User: How does a binder suit a surface where positively charged arginines lie among tyrosines and small nonpolar patches? The target is a YdhG-like domain-containing protein from the Terrabacteria group, and the binder is a 74-residue minibinder.

Target sequence: MAAKQPAMSPSDLPVEEVLDRASGPRRAEADELLAMLGEVSGEEPVVWAGRIIGFGEYAYSYESGHRGRAPRLAFAPGPRQHTIYLPDDFSERWPDLVAGLGPHRASKVCLYLTRLTGVNRDALRTLLERTLADTRA

Starting binder: QVVILDIQKFKTAEELLEVVKEELKKGVDVSFTSEKLSVPDIIYLISVVNDYQDGKSVSEKFLLKSMQRMIDKQ

This is the structural model for those sequences.
């Protein structure tokens, strides 16, 4: 009864179901992101938390001793935007890459792309490569 | 454009929920920070908020429960 499963865990959902959350032109864009993250990581996609498409896996520990697992690269397609999960404070760590990315919004850990139109794919790929490097070890 | 809420500044999940709902009504994206949470915890909570905002299978009750999990880690 007291099993402490982290909320971020693999789900037994088809990747297609999550991709289908993207609407209109974003659906094909979600396919492009799926391919890009797959190529960068060399991993097969897995759905996490019932809503996030992740690639690869790493383990981490809390100060409490509780353990968790997370995808090394991850994105979530949606009806309003694509959300790409990047390392904490990525805008401060790589300001030139983010400045050259094209249309976007950012928090400390999320890159939000309403559309891929105008997005610099090479810059995005580089950010994903940096994310992989951040989760090694 | 994006509002970043520090979870450590909230005493209860209900307080956090009310602030998040207020910001979502403005049409802004909401993100989170906390020295007591892992990045995966923060990413999870953002994903739940986004689905709530999009009307996808996340009830207010589920959102509150998810926030409670994060508050409990503070």
């Amino acid at each position: 009864m007291a099993a402490k499963q982290p909320a971020m865990s693999p789900s037994d959902l088809p990747v297609e179901e999550v991709l289908d959350r993207a609407s209109g032109p974003r659906r094909a864009e979600a396919d492009e992101l799926l391919a890009m993250l797959g190529e960068v990581s060399g991993e097969e996609p897995v759905v996490w938390a019932g809503r996030i498409i992740g690639f690869g896996e790493y383990a981490y520990s809390y100060e409490s001793g509780h353990r968790g697992r997370a995808p090394r690269l991850a994105f979530a397609p949606g009806p309003r935007q694509h959300t790409i999960y990047l390392p904490d404070d990525f805008s401060e760590r790589w300001p030139d890459l983010v400045a050259g990315l094209g249309p976007h919004r950012a928090s400390k850990v999320c890159l939000y792309l309403t559309r891929l139109t105008g997005v610099n794919r090479d810059a995005l790929r580089t950010l994903l490569e940096r994310t992989l490097a951040d989760t090694r070890a | 454009q994006v509002v970043i809420l520090d979870i450590q500044k909230f005493k209860t999940a209900e307080e956090l929920l009310e602030v998040v709902k207020e910001e979502l009504k403005k049409g802004v994206d909401v993100s989170f920070t906390s020295e007591k949470l892992s990045v995966p915890d923060i990413i999870y909570l953002i994903s739940v908020v986004n689905d709530y905002q999009d009307g996808k299978s996340v009830s207010e009750k589920f959102l509150l429960k998810s926030m409670q999990r994060m508050i409990d880690k503070q």

Advisor: It has to cover nonpolar surface without stranding charges away from water or a partner. This binder's second helix supplies most contacts, with help from two strands, loops and its third helix. All structures and binding effects here are computed predictions, not experimental findings.

User: Can you tell me whether the binder mutation D29N damages the interface?

Advisor: Yes, binding likely suffers. On the second strand, D29 forms salt bridges with target R80 and R105, hydrogen-bonds to Q81 and touches Y112. Asparagine is similar in shape but neutral, and keeps no stable contact as the binder adopts a different pose. The charge may help position the starting binder, which remains the best design so far.

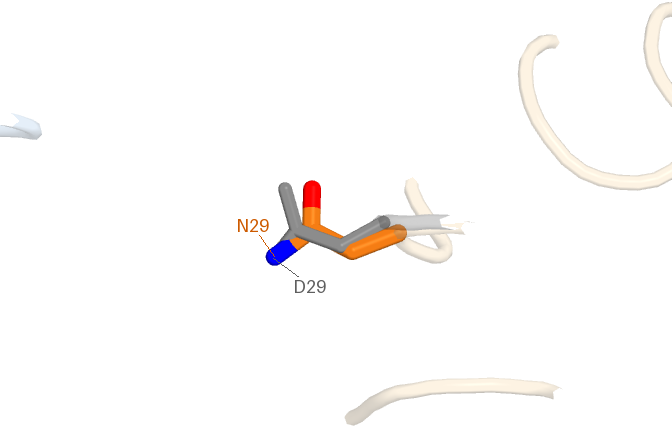
D29N, with the old binder laid onto the new pose, the old side chain gray and the new orange; target residues, blue in close-ups, are too distant to draw here. Each close-up shows one of several predicted models, with close polar atoms joined by dashes; only those that persist from model to model count as bonds in the text.

User: What's the likely effect of K56L?

Advisor: A large predicted gain in binding. This loop lysine rests against target P79, while leucine touches both P79 and R21. It plausibly removes repulsion near the arginine and offers a nonpolar surface to the proline ring. K56L is carried forward in the best design so far.

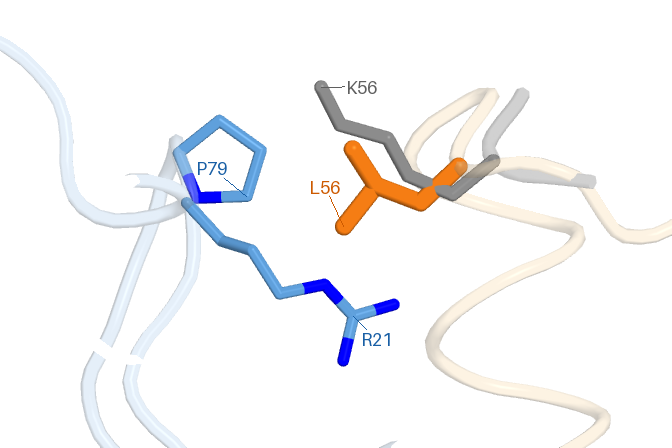
K56L with target R21 and P79.

User: After adding S38P, how well does this binder bind?

Advisor: Far less well, according to the prediction. Just before the second helix, proline keeps serine's contacts with target Y60 and Y62 and adds H66, but the pose shifts. Binder I71 gains contacts, while D29 loses its salt bridges and S31 its hydrogen bond to target S107. A stiffer loop may pull the strand out of position.

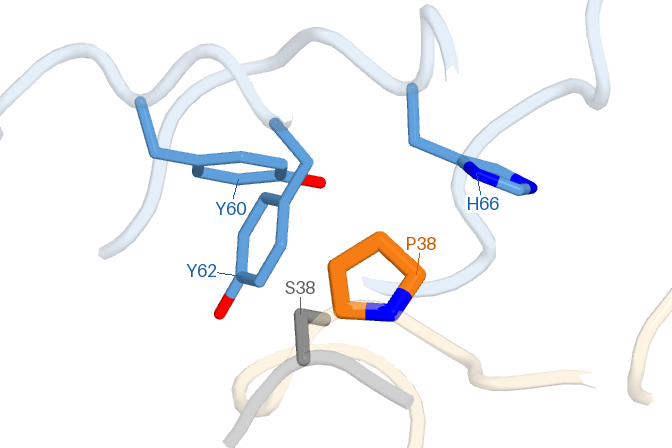
S38P with target Y60, Y62 and H66.

User: Does D54S damage the interface?

Advisor: Yes, predicted binding suffers badly. On the second helix, D54 lies against target P79 and R80 and forms a salt bridge with the latter. Serine holds neither, and the binder sits differently, suggesting that the charge pair anchors this end of the helix.

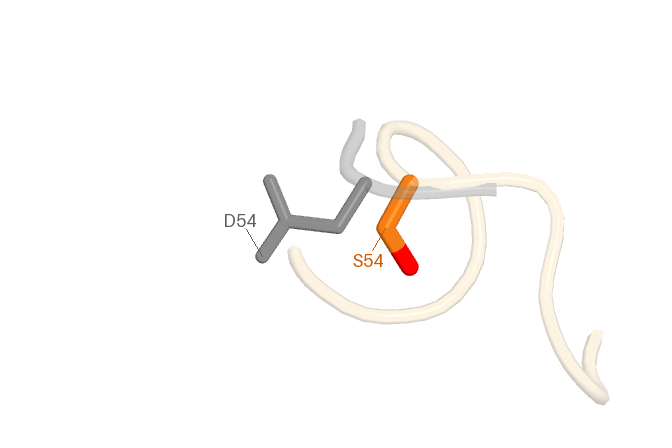
D54S, with the old binder laid onto the new pose and no target residue near enough to draw.

User: What should I expect from D41I?

Advisor: Likely a large loss in binding. D41, early in the second helix, only grazes target H66, yet with isoleucine the binder cannot be placed reliably. That contact doesn't explain the loss, though aspartate often stabilizes the first turn of a helix.

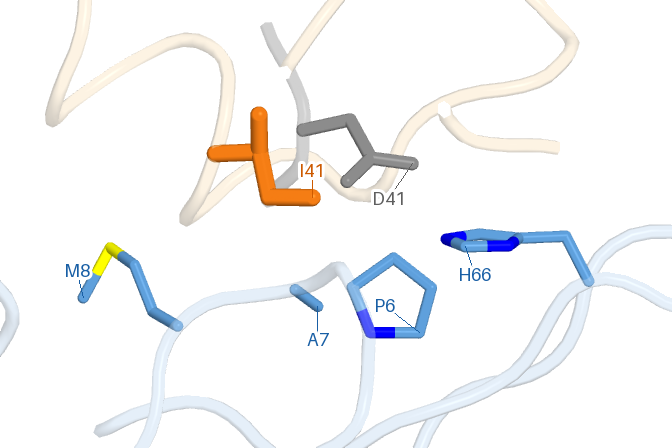
D41I with target P6, A7, M8 and H66.

User: How well does it bind after R69K?

Advisor: Probably about as well as before. On the third helix, R69 hydrogen-bonds to the backbone of target Q5 and touches A7. Lysine keeps the charge but neither contact, so those contacts seem to add little. The mutation is not kept.

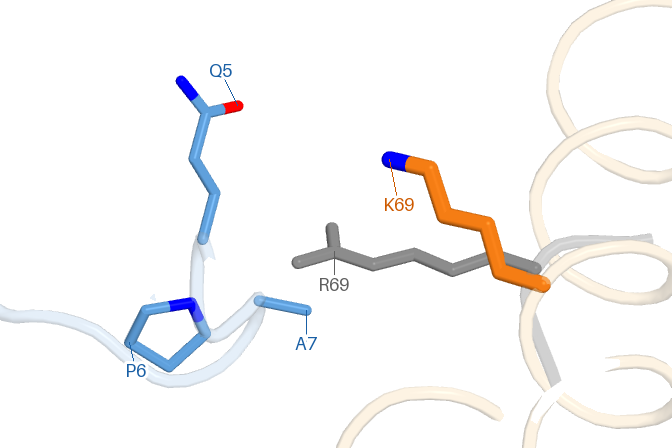
R69K with target Q5, P6 and A7.

User: Would S57G harm the interface?

Advisor: No, it likely benefits binding. Neither residue at this loop position has a lasting target contact, so contacts don't explain the gain. Glycine may allow a backbone shape that suits the neighboring binder L56. The best design so far now carries K56L and S57G.

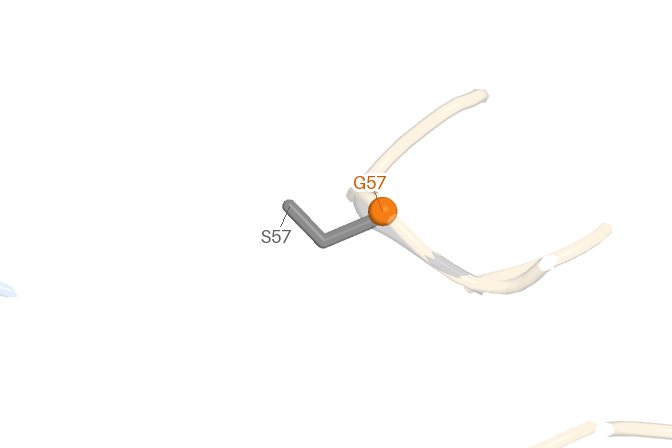
S57G, with no target residue near enough to draw.

User: What's the likely effect of I46L?

Advisor: A predicted loss in binding. Both side chains reach from the second helix to target C110, but with leucine, binder D29 loses its contacts with target Q81 and Y112. Moving the side chain's branch point may disturb the nearby fit even though size is unchanged.

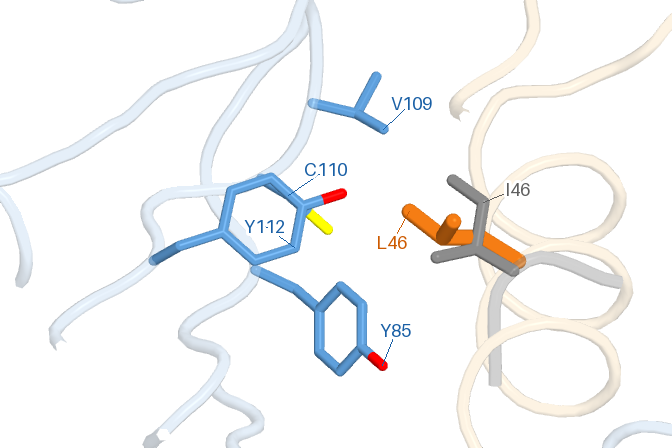
I46L with target Y85, V109, C110 and Y112.

User: After R69E, how well does it bind?

Advisor: Probably about as well as the best design so far. Glutamate gives up the contacts with target Q5 and A7, while binder V2 picks up target A106. Even reversing the charge seems tolerated here, but R69 stays.

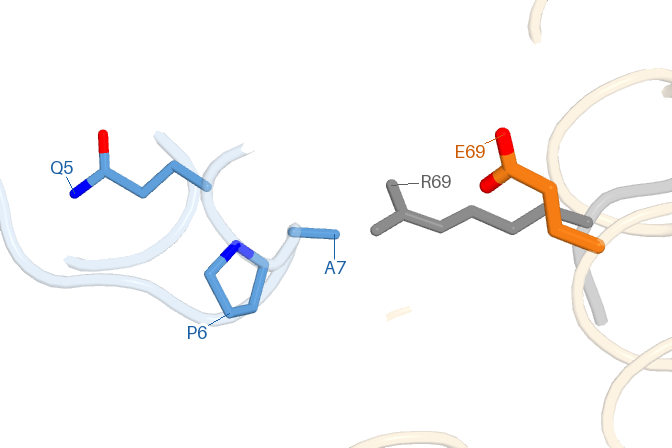
R69E with target Q5, P6 and A7.

User: Does I4Q damage the interface?

Advisor: No, binding likely holds. On the first strand, isoleucine touches target S107, whereas glutamine lies against K108 and hydrogen-bonds to its backbone. Exchanging a nonpolar contact for a polar one appears to be an even trade, and it is not carried forward.

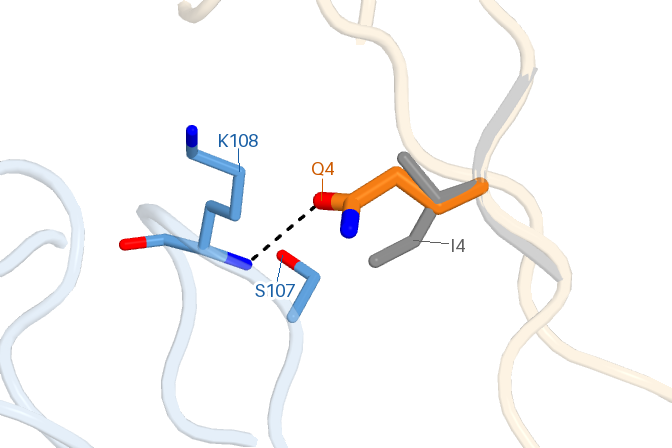
I4Q with target S107 and K108.

User: What is R69S likely to do?

Advisor: No real change in binding is predicted. The short serine also lets go of target Q5 and A7. With positive, negative and neutral replacements faring alike, this position appears peripheral. The design keeps R69.

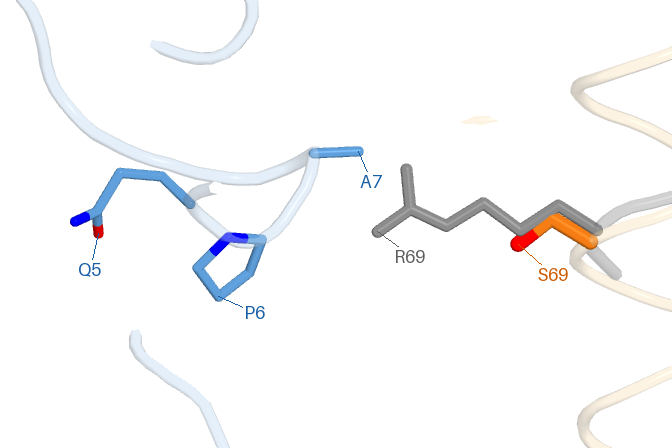
R69S with target Q5, P6 and A7.

User: How does the binder fare after S47Q?

Advisor: It is predicted to bind less well. Midway along the second helix, serine sits against target R51 and I52. Glutamine retains both, reaches A76 and hydrogen-bonds to Y85. Meanwhile, binder V48 replaces D51 in lying against target R51. The longer side chain may crowd this spot enough to outweigh its added contacts.

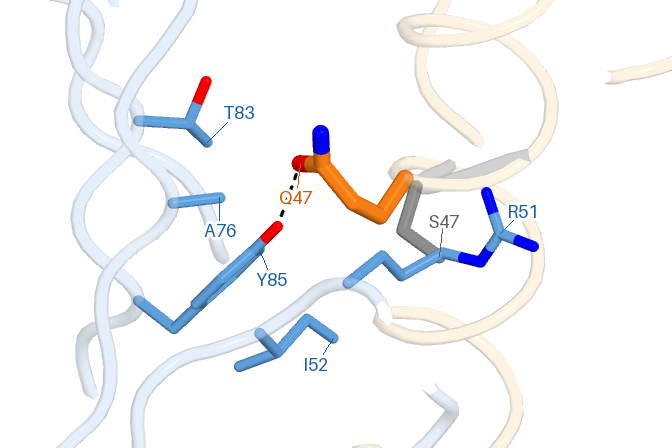
S47Q with target R51, I52, A76, T83 and Y85.

User: Does D29N damage the interface with L56 and G57 present?

Advisor: No, this time binding likely holds. Asparagine loses the salt bridges but hydrogen-bonds to target Q81 and R105 and still touches Y112. Binder V2 gains contacts with target R105 and A106, while backbone hydrogen bonds to target Y62 and H66 disappear. The altered loop may make the pose less dependent on this charge than in the first step. D29 is retained.

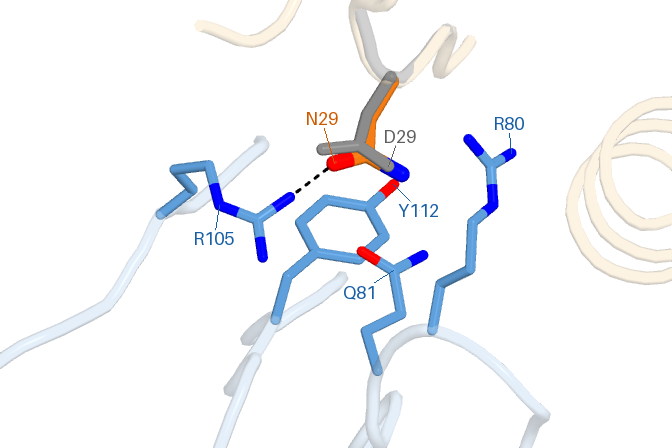
D29N with target R80, Q81, R105 and Y112.

User: What's the likely effect of Q53F?

Advisor: Likely a large loss in binding. Q53, on the second helix, lies along target R80 and hydrogen-bonds to it. Phenylalanine cannot make that bond and finds no stable partner. The pose shifts, and the binder's strands lose contacts with target Q81, S107 and Y112, suggesting that the polar link helps align them.

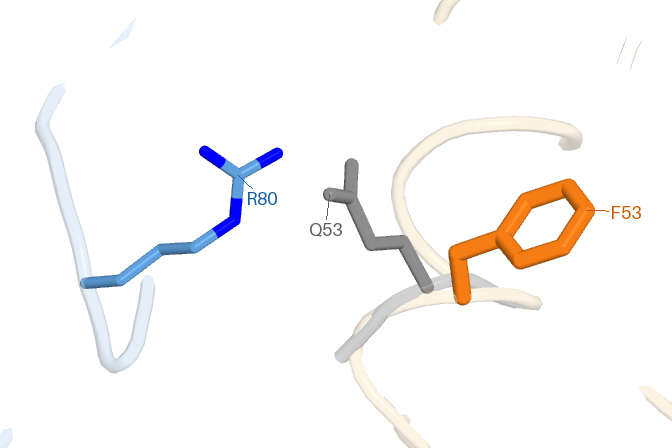
Q53F with target R80.

User: After P40R, how well does it bind?

Advisor: It is expected to bind far less well. Near the start of the second helix, proline nestles against target Y60 and A70. Arginine keeps Y60, drops A70 and hydrogen-bonds to Y58 in a different pose. A long, charged chain seems a poor match for this patch.

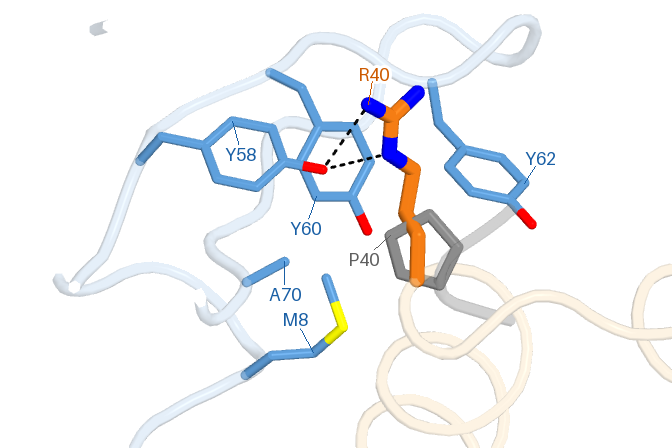
P40R with target M8, Y58, Y60, Y62 and A70.

User: Would P40K hurt the interface?

Advisor: Yes, predicted binding falls sharply. Lysine retains only target Y60, and again the pose changes. Both replacements add length and charge while removing the rigid ring, so these steps cannot separate those causes.

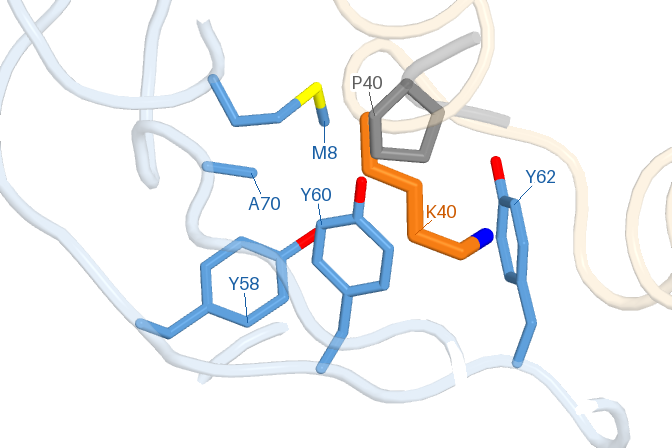
P40K with target M8, Y58, Y60, Y62 and A70.

User: What should I expect from V39K?

Advisor: A large predicted loss in binding. At the start of the second helix, valine touches target D88. Lysine forms a salt bridge with it and keeps the backbone hydrogen bond to target Y62, though binder D51 no longer rests against target R51. The new charge pair may not repay the cost of taking both groups out of water.

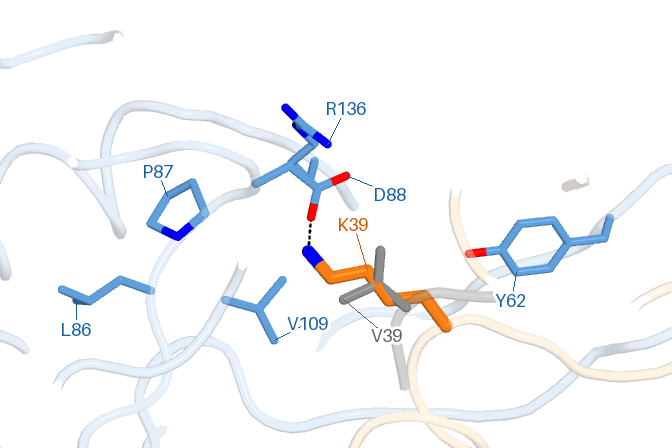
V39K with target Y62, D88, V109 and nearby residues.

User: How well does it bind after I43W?

Advisor: Probably about as well as before. This second-helix isoleucine meets target M8, Y85 and V109. Tryptophan keeps these, adds L86 and can hydrogen-bond to the backbones of L86 and V109. Binder S38 and V39 also gain contacts. There seems to be room for a large ring, but the extra contacts bring no clear benefit, so I43 stays.

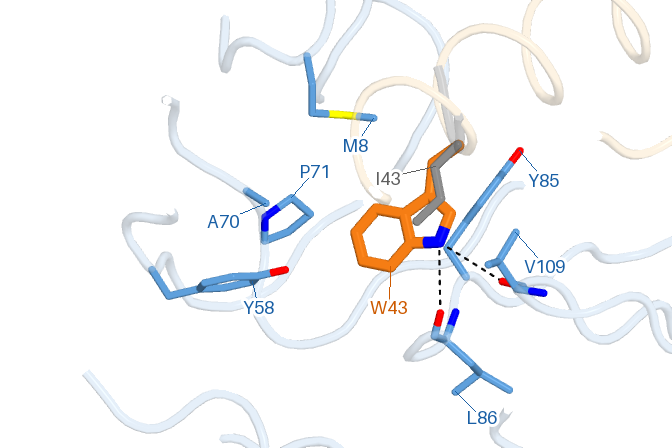
I43W with target M8, Y85, L86, V109 and nearby residues.

User: Does D51E damage the interface?

Advisor: Yes, binding likely suffers greatly. From the second helix, D51 forms salt bridges with target R21 and R51. Glutamate has the same charge, yet ends up only brushing target Q5, P6 and A7 in a different pose. Its extra methylene presumably spoils the geometry needed to engage both arginines.

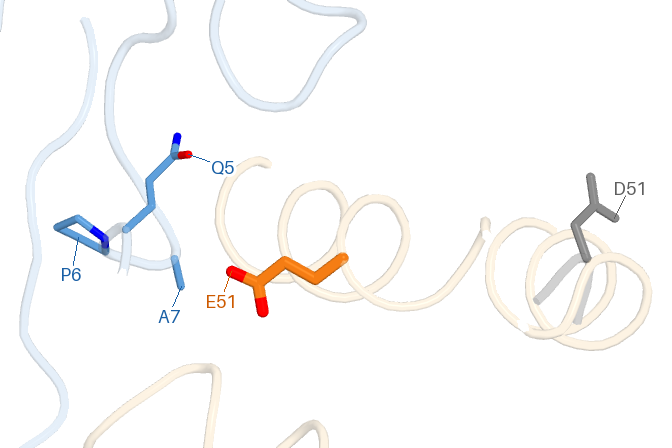
D51E, with the old binder laid onto the new pose, beside target Q5, P6 and A7.

User: Which design ranks best overall?

Advisor: The one carrying K56L and S57G, which is predicted to bind far better than the start and has a confidently modelled interface.

Final binder: QVVILDIQKFKTAEELLEVVKEELKKGVDVSFTSEKLSVPDIIYLISVVNDYQDGLGVSEKFLLKSMQRMIDKQ

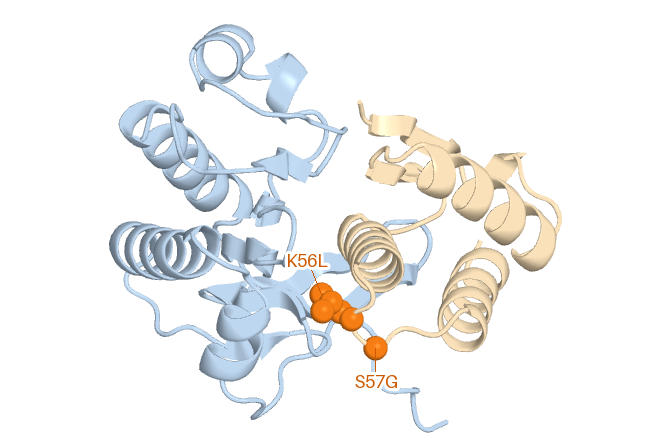
The final complex, with the target pale blue, the binder pale orange and the side chains that differ from the start as orange spheres.

User: What does this target want from a binder?

Advisor: The predictions favor well-placed partners for its arginines: binder D51 for target R21 and R51, and binder Q53 and D54 for target R80. Binder D29 adds salt bridges, though asparagine serves about as well once the loop carries the favored nonpolar L56 and flexible G57.

Along the rest of the binder's second helix and its approach, they favor compact nonpolar V39, P40 and I46, small S38 and S47, and D41 despite its slight contact. Position 43 accepts isoleucine or tryptophan, position 4 accepts glutamine, and position 69 tolerates varied polar side chains.

They argue against positive side chains at binder positions 39, 40 and 56, proline at 38, isoleucine at 41, leucine at 46, phenylalanine at 53 and serine at 54. They also disfavor extra length at 47 or 51, even when it adds a hydrogen bond or preserves the charge.